# Reshaping a minibinder for FlgN, swap by swap

The target is the flagellar biosynthesis protein FlgN from Rhodobacterales: MTSEQSACVTAIKALNGVLRQEIKALQAGDFVAVQELQAEKERLGAELKAAASLLDDSARLELRREFAALAGLIEQDRVLLERVASAAGDVGRELRRIRDRHSLGGLYGKSGQTQERPQAGSARIDASL

The starting binder has 63 residues: NEEEEEEMMELLREAQKAFNAAYRRYRRRRDGGDDDTDAIIEFIIKYFEFSRPVSKFLLLVLQ

This is the structural model for those sequences.
Amino acid sequence: MTSEQSACVTAIKALNGVLRQEIKALQAGDFVAVQELQAEKERLGAELKAAASLLDDSARLELRREFAALAGLIEQDRVLLERVASAAGDVGRELRRIRDRHSLGGLYGKSGQTQERPQAGSARIDASL
Amino acid sequence: NEEEEEEMMELLREAQKAFNAAYRRYRRRRDGGDDDTDAIIEFIIKYFEFSRPVSKFLLLVLQ
């Protein structure tokens, strides 16, 4: 087995572990754990891409089982990632709508501070005294 | 960061489009009985190109 094949196998095995952890974290809604995994996932993905680009056709075929196993985990992970990305996008759009409504109402307050006509700012009119 | 979120959503859509194309090719080859290792590798590589902007988007929205 060449050093490029060894690098691929090592990266694939590490990625299998990372992807299993990410799948578990996504299923549990543990997005801190998901975020903590991303640096290693990116590093290993780059290492695999680099090593795989150096493989000839026969070496690629020798590692087909390893690549296929990784692809199976990727199929699972992508469904969960797409669900989370879609949900996060919905929340982000809703927060922007709330912020935009608040910003329009606060735009004059920000430039002129006229929001203190009744005394004190926003939700702490009495507290800002 | 409305502008950053909009740019990130565009990057996410483009990455998803490319990844889904690679996934469909990989699936067609596999379902047709064609043992195309190159299609498997392309699918894997496009996944990492897709997962990177998803990760950045999650960081942006969840902070």

The binder's second helix lies across FlgN's helices, meeting a nonpolar stretch that includes the target's Phe67, Ile74, Leu81 and Ala88. Charged FlgN residues, among them Lys49, Arg60 and Arg96, border it, and the binder's first helix adds flanking contacts.

All structures and binding effects here, however plausible, are computed rather than measured. Each round alters the parent, meaning the best design so far.

## Round 1: p.Glu2Ile/p.Ile41Lys/p.Arg52Phe

Binder Glu2 rests against FlgN Arg96, Ile41 against FlgN Arg60 and Phe67, and Arg52 against FlgN Glu42. The predicted outcome of these swaps is a loss of binding, so the parent stays.

Ile2 makes little contact, while Phe52 meets FlgN Lys41 and Glu42. Lys41 trades nonpolar packing for a positive charge beside FlgN Arg60, a plausible source of repulsion.

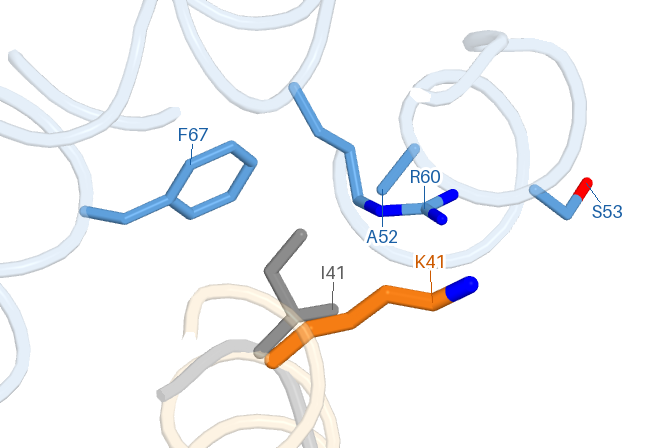
The p.Ile41Lys swap near FlgN Arg60 and Phe67, with the old side chain gray, the new one orange and target residues blue. Only one of the repeated predictions is pictured each time, with dashes for its possible hydrogen bonds; the text follows the consensus of the predictions, so the two can differ.

## Round 2: p.Arg27Ile/p.Phe43Ala

Arg27 has no lasting target contact, whereas Phe43 covers FlgN Ala71, Ile74 and Glu75. With these swaps, the modelled association seems to deteriorate sharply.

Neither new residue holds a target contact. Removing a large ring from the nonpolar patch is the likelier cause.

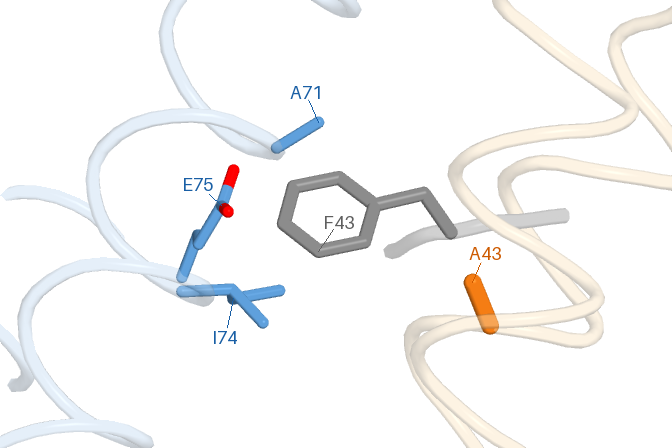
The p.Phe43Ala swap beside FlgN Ala71, Ile74 and Glu75.

## Round 3: p.Phe19Arg/p.Ile44Leu

Phe19 leans on FlgN Arg78, and Ile44 sits among FlgN Phe67, Leu70, Ala71 and Ile74. When both swaps are introduced, the predicted complex is much weaker.

The binder cannot be placed reliably, so contacts offer no explanation. Repulsion between Arg19 and FlgN Arg78 is one guess.

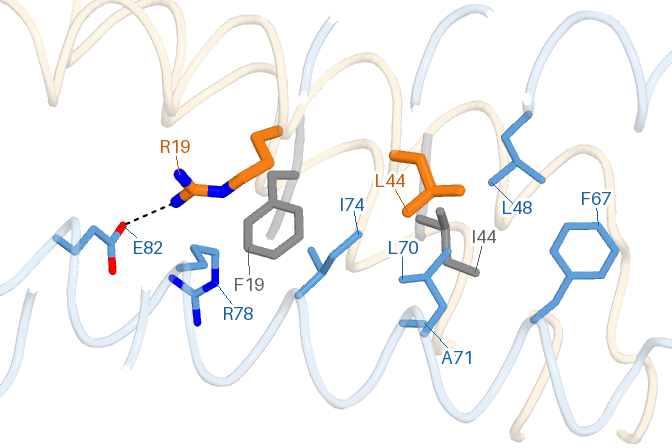
The p.Phe19Arg/p.Ile44Leu swaps with FlgN Phe67, Ile74 and Arg78.

## Round 4: p.Gln16Lys/p.Tyr47Phe

Gln16 grazes FlgN Glu82. Tyr47 packs broadly and hydrogen-bonds to FlgN Lys41 and Asp77. The pair is expected to leave binding about as is, and the parent stays.

Lys16 forms a salt bridge with FlgN Glu82, while Phe47 still packs but lacks the hydrogen-bonding hydroxyl. The effects may cancel, or both may be small.

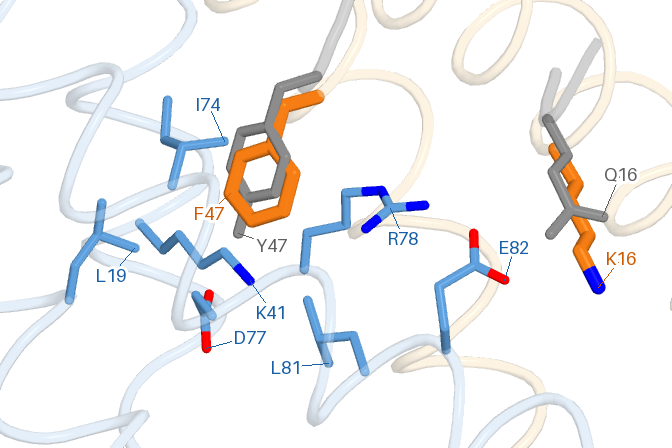
The p.Gln16Lys/p.Tyr47Phe swaps with FlgN Lys41, Asp77 and Glu82.

## Round 5: p.Ile44Gln/p.Arg52Lys

Ile44 occupies the patch around FlgN Phe67 and Ile74, and Arg52 touches FlgN Glu42. This variant is predicted to lose affinity.

Lys52 keeps that contact, and Gln44 hydrogen-bonds to the backbone of FlgN Phe67. The bond may not repay the cost of moving an amide from water into oily surroundings.

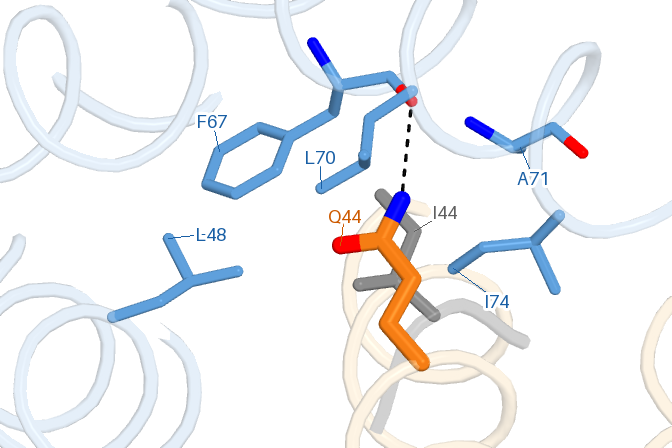
The p.Ile44Gln swap among FlgN Phe67, Leu70 and Ile74.

## Round 6: p.Ile44Met/p.Ile45Glu

Ile44 lies in that same patch, while Ile45 rests on FlgN Lys49. The computed outcome is a large gain in binding, and this variant becomes the parent.

The binder shifts. Met44 reaches FlgN Gly45 and Leu48 as well as Ile74, and Glu45 forms a salt bridge with FlgN Lys49. A flexible nonpolar chain and a complementary charge could both help, though their shares cannot be separated.

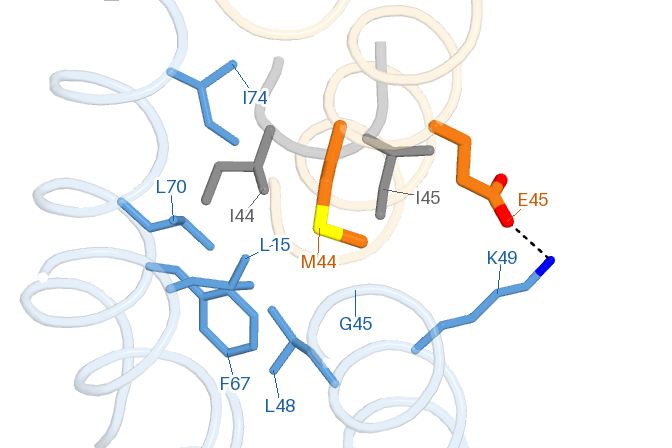
The p.Ile44Met/p.Ile45Glu swaps with FlgN Gly45, Leu48, Lys49 and Ile74.

## Round 7: p.Glu5Leu/p.Asp36Ile/p.Ser55Ala

In this parent, Glu5 pairs with FlgN Arg96, Asp36 brushes FlgN Arg64, and Ser55 hydrogen-bonds to FlgN Gln35. With these swaps, the modelled association seems to improve, and all three carry forward.

Leu5 meets FlgN Gly92, Ile36 lies against FlgN Arg64 and Ala68, and Ala55 fits beside FlgN Gln35 and Gln38. Added packing and new backbone hydrogen bonds nearby may outweigh the polar contacts surrendered.

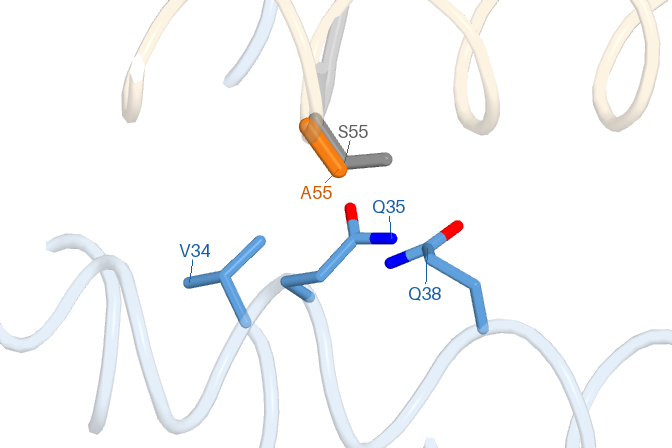
The p.Ser55Ala swap beside FlgN Val34, Gln35 and Gln38.

## Round 8: p.Phe43Arg/p.Ala55Leu

Phe43 covers FlgN Ala71 and Ile74, and Ala55 adjoins FlgN Gln35 and Gln38. When these swaps are introduced, the predicted complex is far weaker.

Arg43 gains a salt bridge to FlgN Glu75 but leaves FlgN Ile74, while Leu55 also reaches FlgN Val34. Losing the ring is again suspect, although leucine could be crowding its site.

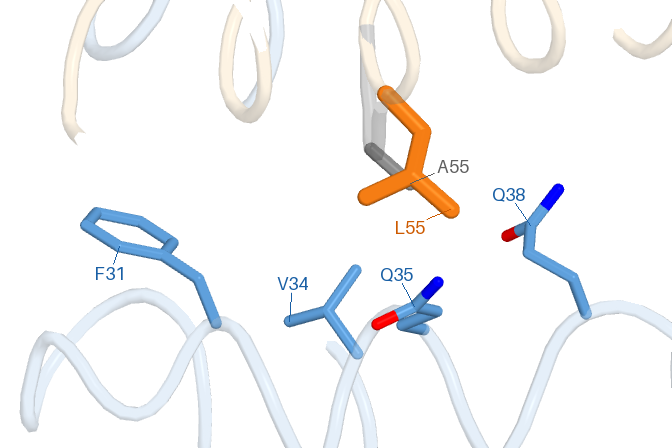
The p.Ala55Leu swap with FlgN Val34, Gln35 and Gln38.

## Round 9: p.Met9Glu/p.Phe57Tyr

Met9 scarcely reaches FlgN Arg93, and Phe57 spans FlgN Ala85, Ala88 and Gly89. The pair is expected to improve binding, and both swaps join the parent.

Glu9 forms a salt bridge with FlgN Arg93, and Glu2 gains one with FlgN Arg96. Tyr57 retains only FlgN Ala85, so charge matching looks the likelier explanation.

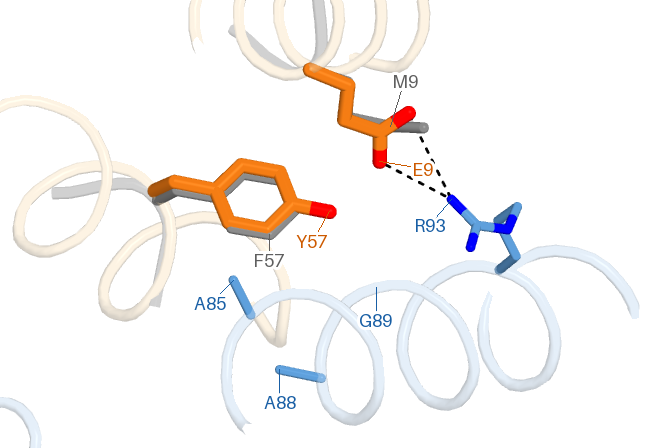
The p.Met9Glu/p.Phe57Tyr swaps with FlgN Ala85, Ala88 and Arg93.

## Round 10: p.Tyr26Phe/p.Thr37Tyr/p.Val61Asn

Tyr26 touches FlgN Ala71, and Thr37 meets FlgN Arg60 and Phe67. Val61 sits on FlgN Ala88, with a backbone hydrogen bond to FlgN Arg96. The predicted outcome is a loss of binding.

Phe26 keeps its contact, but Asn61 loses the backbone bond. Tyr37 extends to FlgN Ala52, while Asp38 loses its salt bridge and Ile41 some packing, suggesting that the bulky ring disturbs its neighbors.

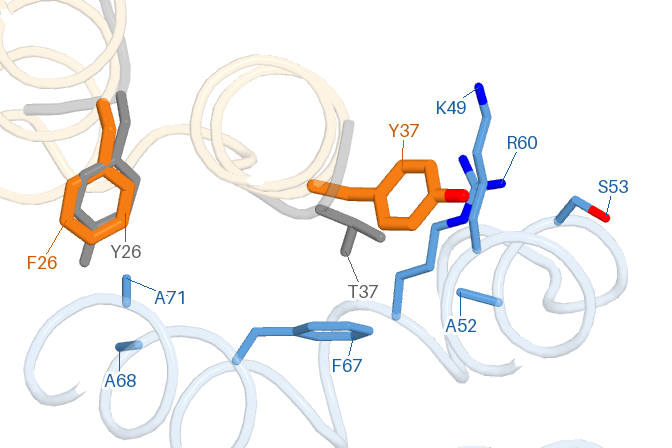
The p.Tyr26Phe/p.Thr37Tyr swaps with FlgN Ala52, Arg60, Phe67 and Ala71.

## Round 11: p.Asn20Asp/p.Thr37Ile/p.Leu62Asn

Asn20 has no regular partner, Thr37 meets FlgN Arg60 and Phe67, and Leu62 touches FlgN Ala88 and Val91. The variant is predicted to roughly keep the parent's affinity and is set aside.

Asp20 skims FlgN Arg78, and Asn62 moves to FlgN Phe31. Ile37 preserves threonine's contacts, perhaps because it is similarly branched.

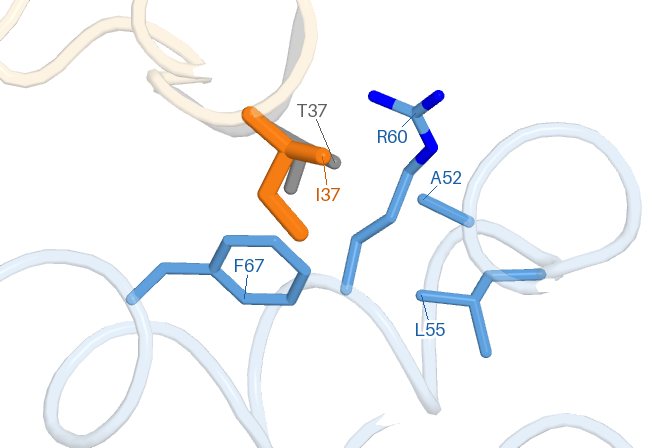
The p.Thr37Ile swap near FlgN Arg60 and Phe67.

## Round 12: p.Arg29Trp/p.Asp38Tyr

Arg29 lightly touches FlgN Arg64, while Asp38 forms a salt bridge with FlgN Arg60. With these swaps, the computed association seems to deteriorate greatly.

Trp29 finds FlgN Ala68, but Tyr38 holds no target contact. Losing the salt bridge, along with backbone hydrogen bonds to FlgN Arg64, probably outweighs the new packing.

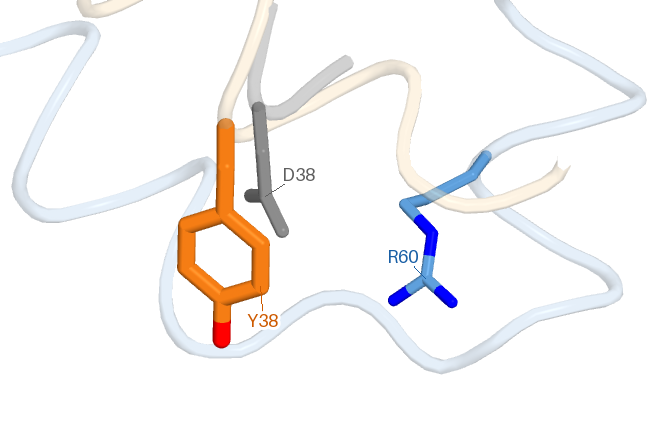
The p.Asp38Tyr swap with FlgN Arg60.

## Round 13: p.Tyr47Asn/p.Leu62Phe

Tyr47 packs widely and hydrogen-bonds to FlgN Glu22, Lys41 and Asp77. Leu62 touches FlgN Ala88 and Val91. When both are swapped, the predicted complex is little different, and the parent stays.

Asn47 still bonds to FlgN Lys41 and Asp77, Phe62 adds FlgN Phe31, and Asn20 gains hydrogen bonds. These may compensate for the lost tyrosine ring.

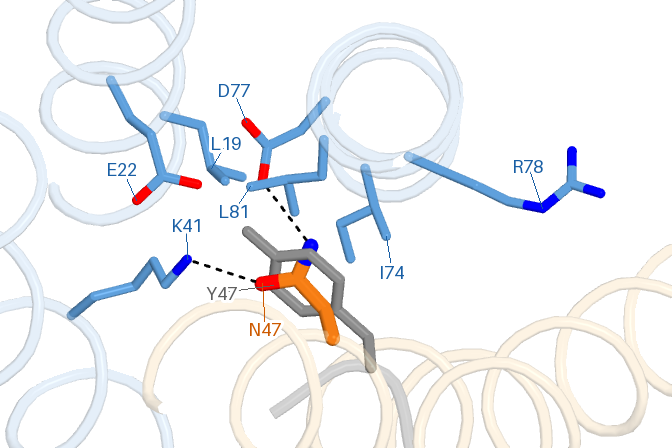
The p.Tyr47Asn swap among FlgN Glu22, Lys41, Ile74 and Asp77.

## Round 14: p.Arg52Asn/p.Val54Tyr/p.Val61Ile

Arg52 now has a salt bridge to FlgN Glu42, Val54 touches FlgN Leu81, and Val61 engages FlgN Ala88 and Arg96. These swaps are expected to weaken binding.

Asn52 replaces the bridge with a hydrogen bond, Tyr54 adds FlgN Ala85, and Ile61 loses the backbone bond. Either lost charge or extra bulk could be responsible.

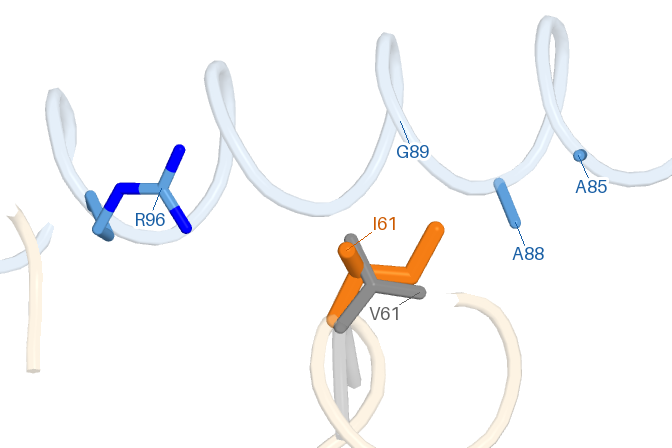
The p.Val61Ile swap near FlgN Ala88 and Arg96.

## Round 15: p.Glu9Tyr/p.Tyr23Asn/p.Val61Tyr

Glu9 pairs with FlgN Arg93, Tyr23 leans on FlgN Glu75, and Val61 sits on FlgN Ala88. This variant is predicted to lose affinity.

Asn23 hydrogen-bonds to FlgN Glu75, but Tyr9 makes only glancing contacts and Tyr61 disengages. Salt bridges to FlgN Arg93 and Arg96 disappear, which likely loosens this end of the interface.

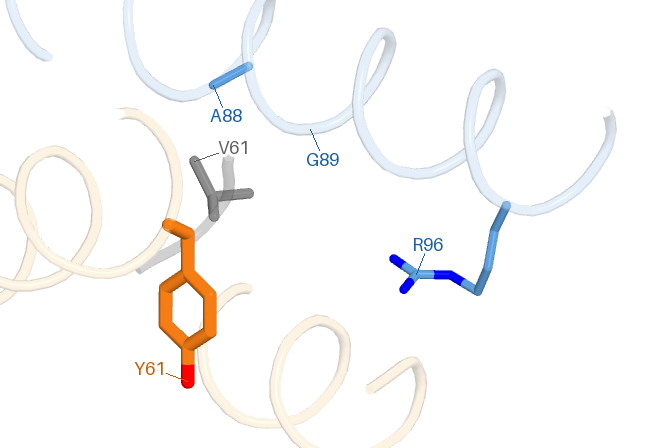
The p.Val61Tyr swap with FlgN Ala88, Gly89 and Arg96.

## Round 16: p.Leu5Phe/p.Asp38Glu

Leu5 now only grazes FlgN Arg96, and Asp38 pairs with FlgN Arg60. The predicted outcome is no real change in binding, so the parent stays.

Phe5 settles against FlgN Arg96, and Glu38 preserves the salt bridge. Set beside round 12, this suggests that charge matters more than exact length at position 38.

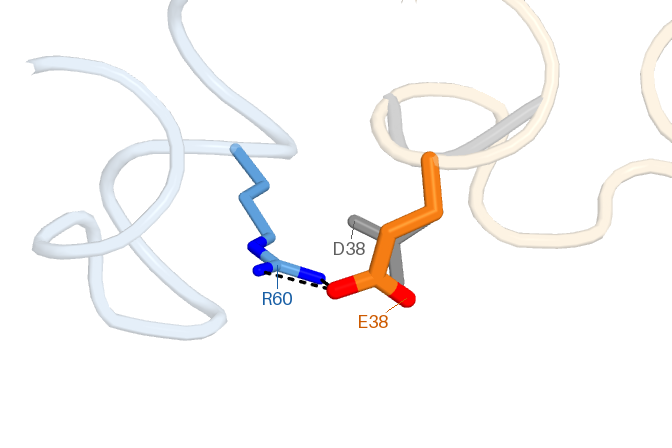
The p.Asp38Glu swap with FlgN Arg60.

## The design with p.Glu5Leu/p.Met9Glu/p.Asp36Ile/p.Ile44Met/p.Ile45Glu/p.Ser55Ala/p.Phe57Tyr

The best design combines the swaps of rounds 6, 7 and 9: NEEELEEMEELLREAQKAFNAAYRRYRRRRDGGDDITDAIIEFMEKYFEFSRPVAKYLLLVLQ

It is predicted to bind far better than the start, and its interface is modelled with confidence.

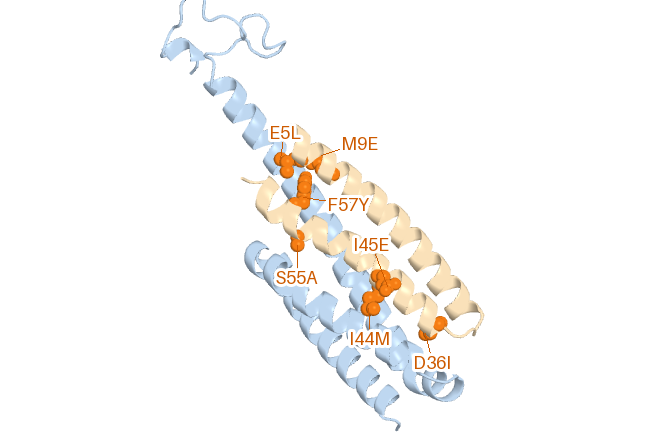
The whole final complex, with FlgN pale blue, the binder pale orange and side chains that differ from the start as orange spheres.

## What FlgN wants from a binder

Because the swaps come in groups, preferences at single positions are inferences. The predictions favor a nonpolar center, with aromatic Phe43 and flexible Met44 against FlgN Ile74. Ile36 extends the packing, and compact side chains appear to suit binder positions 37, 55 and 61. Positions 47 and 62 look more tolerant.

Around that center, they favor complementary charges: Glu45 for FlgN Lys49, an acid at 38 for FlgN Arg60, Glu2 and Glu9 for FlgN Arg96 and Arg93, and Arg52 for FlgN Glu42.

They disfavor removing the ring at 43, placing an amide at 44, adding positive charge at 41 or perhaps 19, and putting tyrosine at 37, 38 or 61.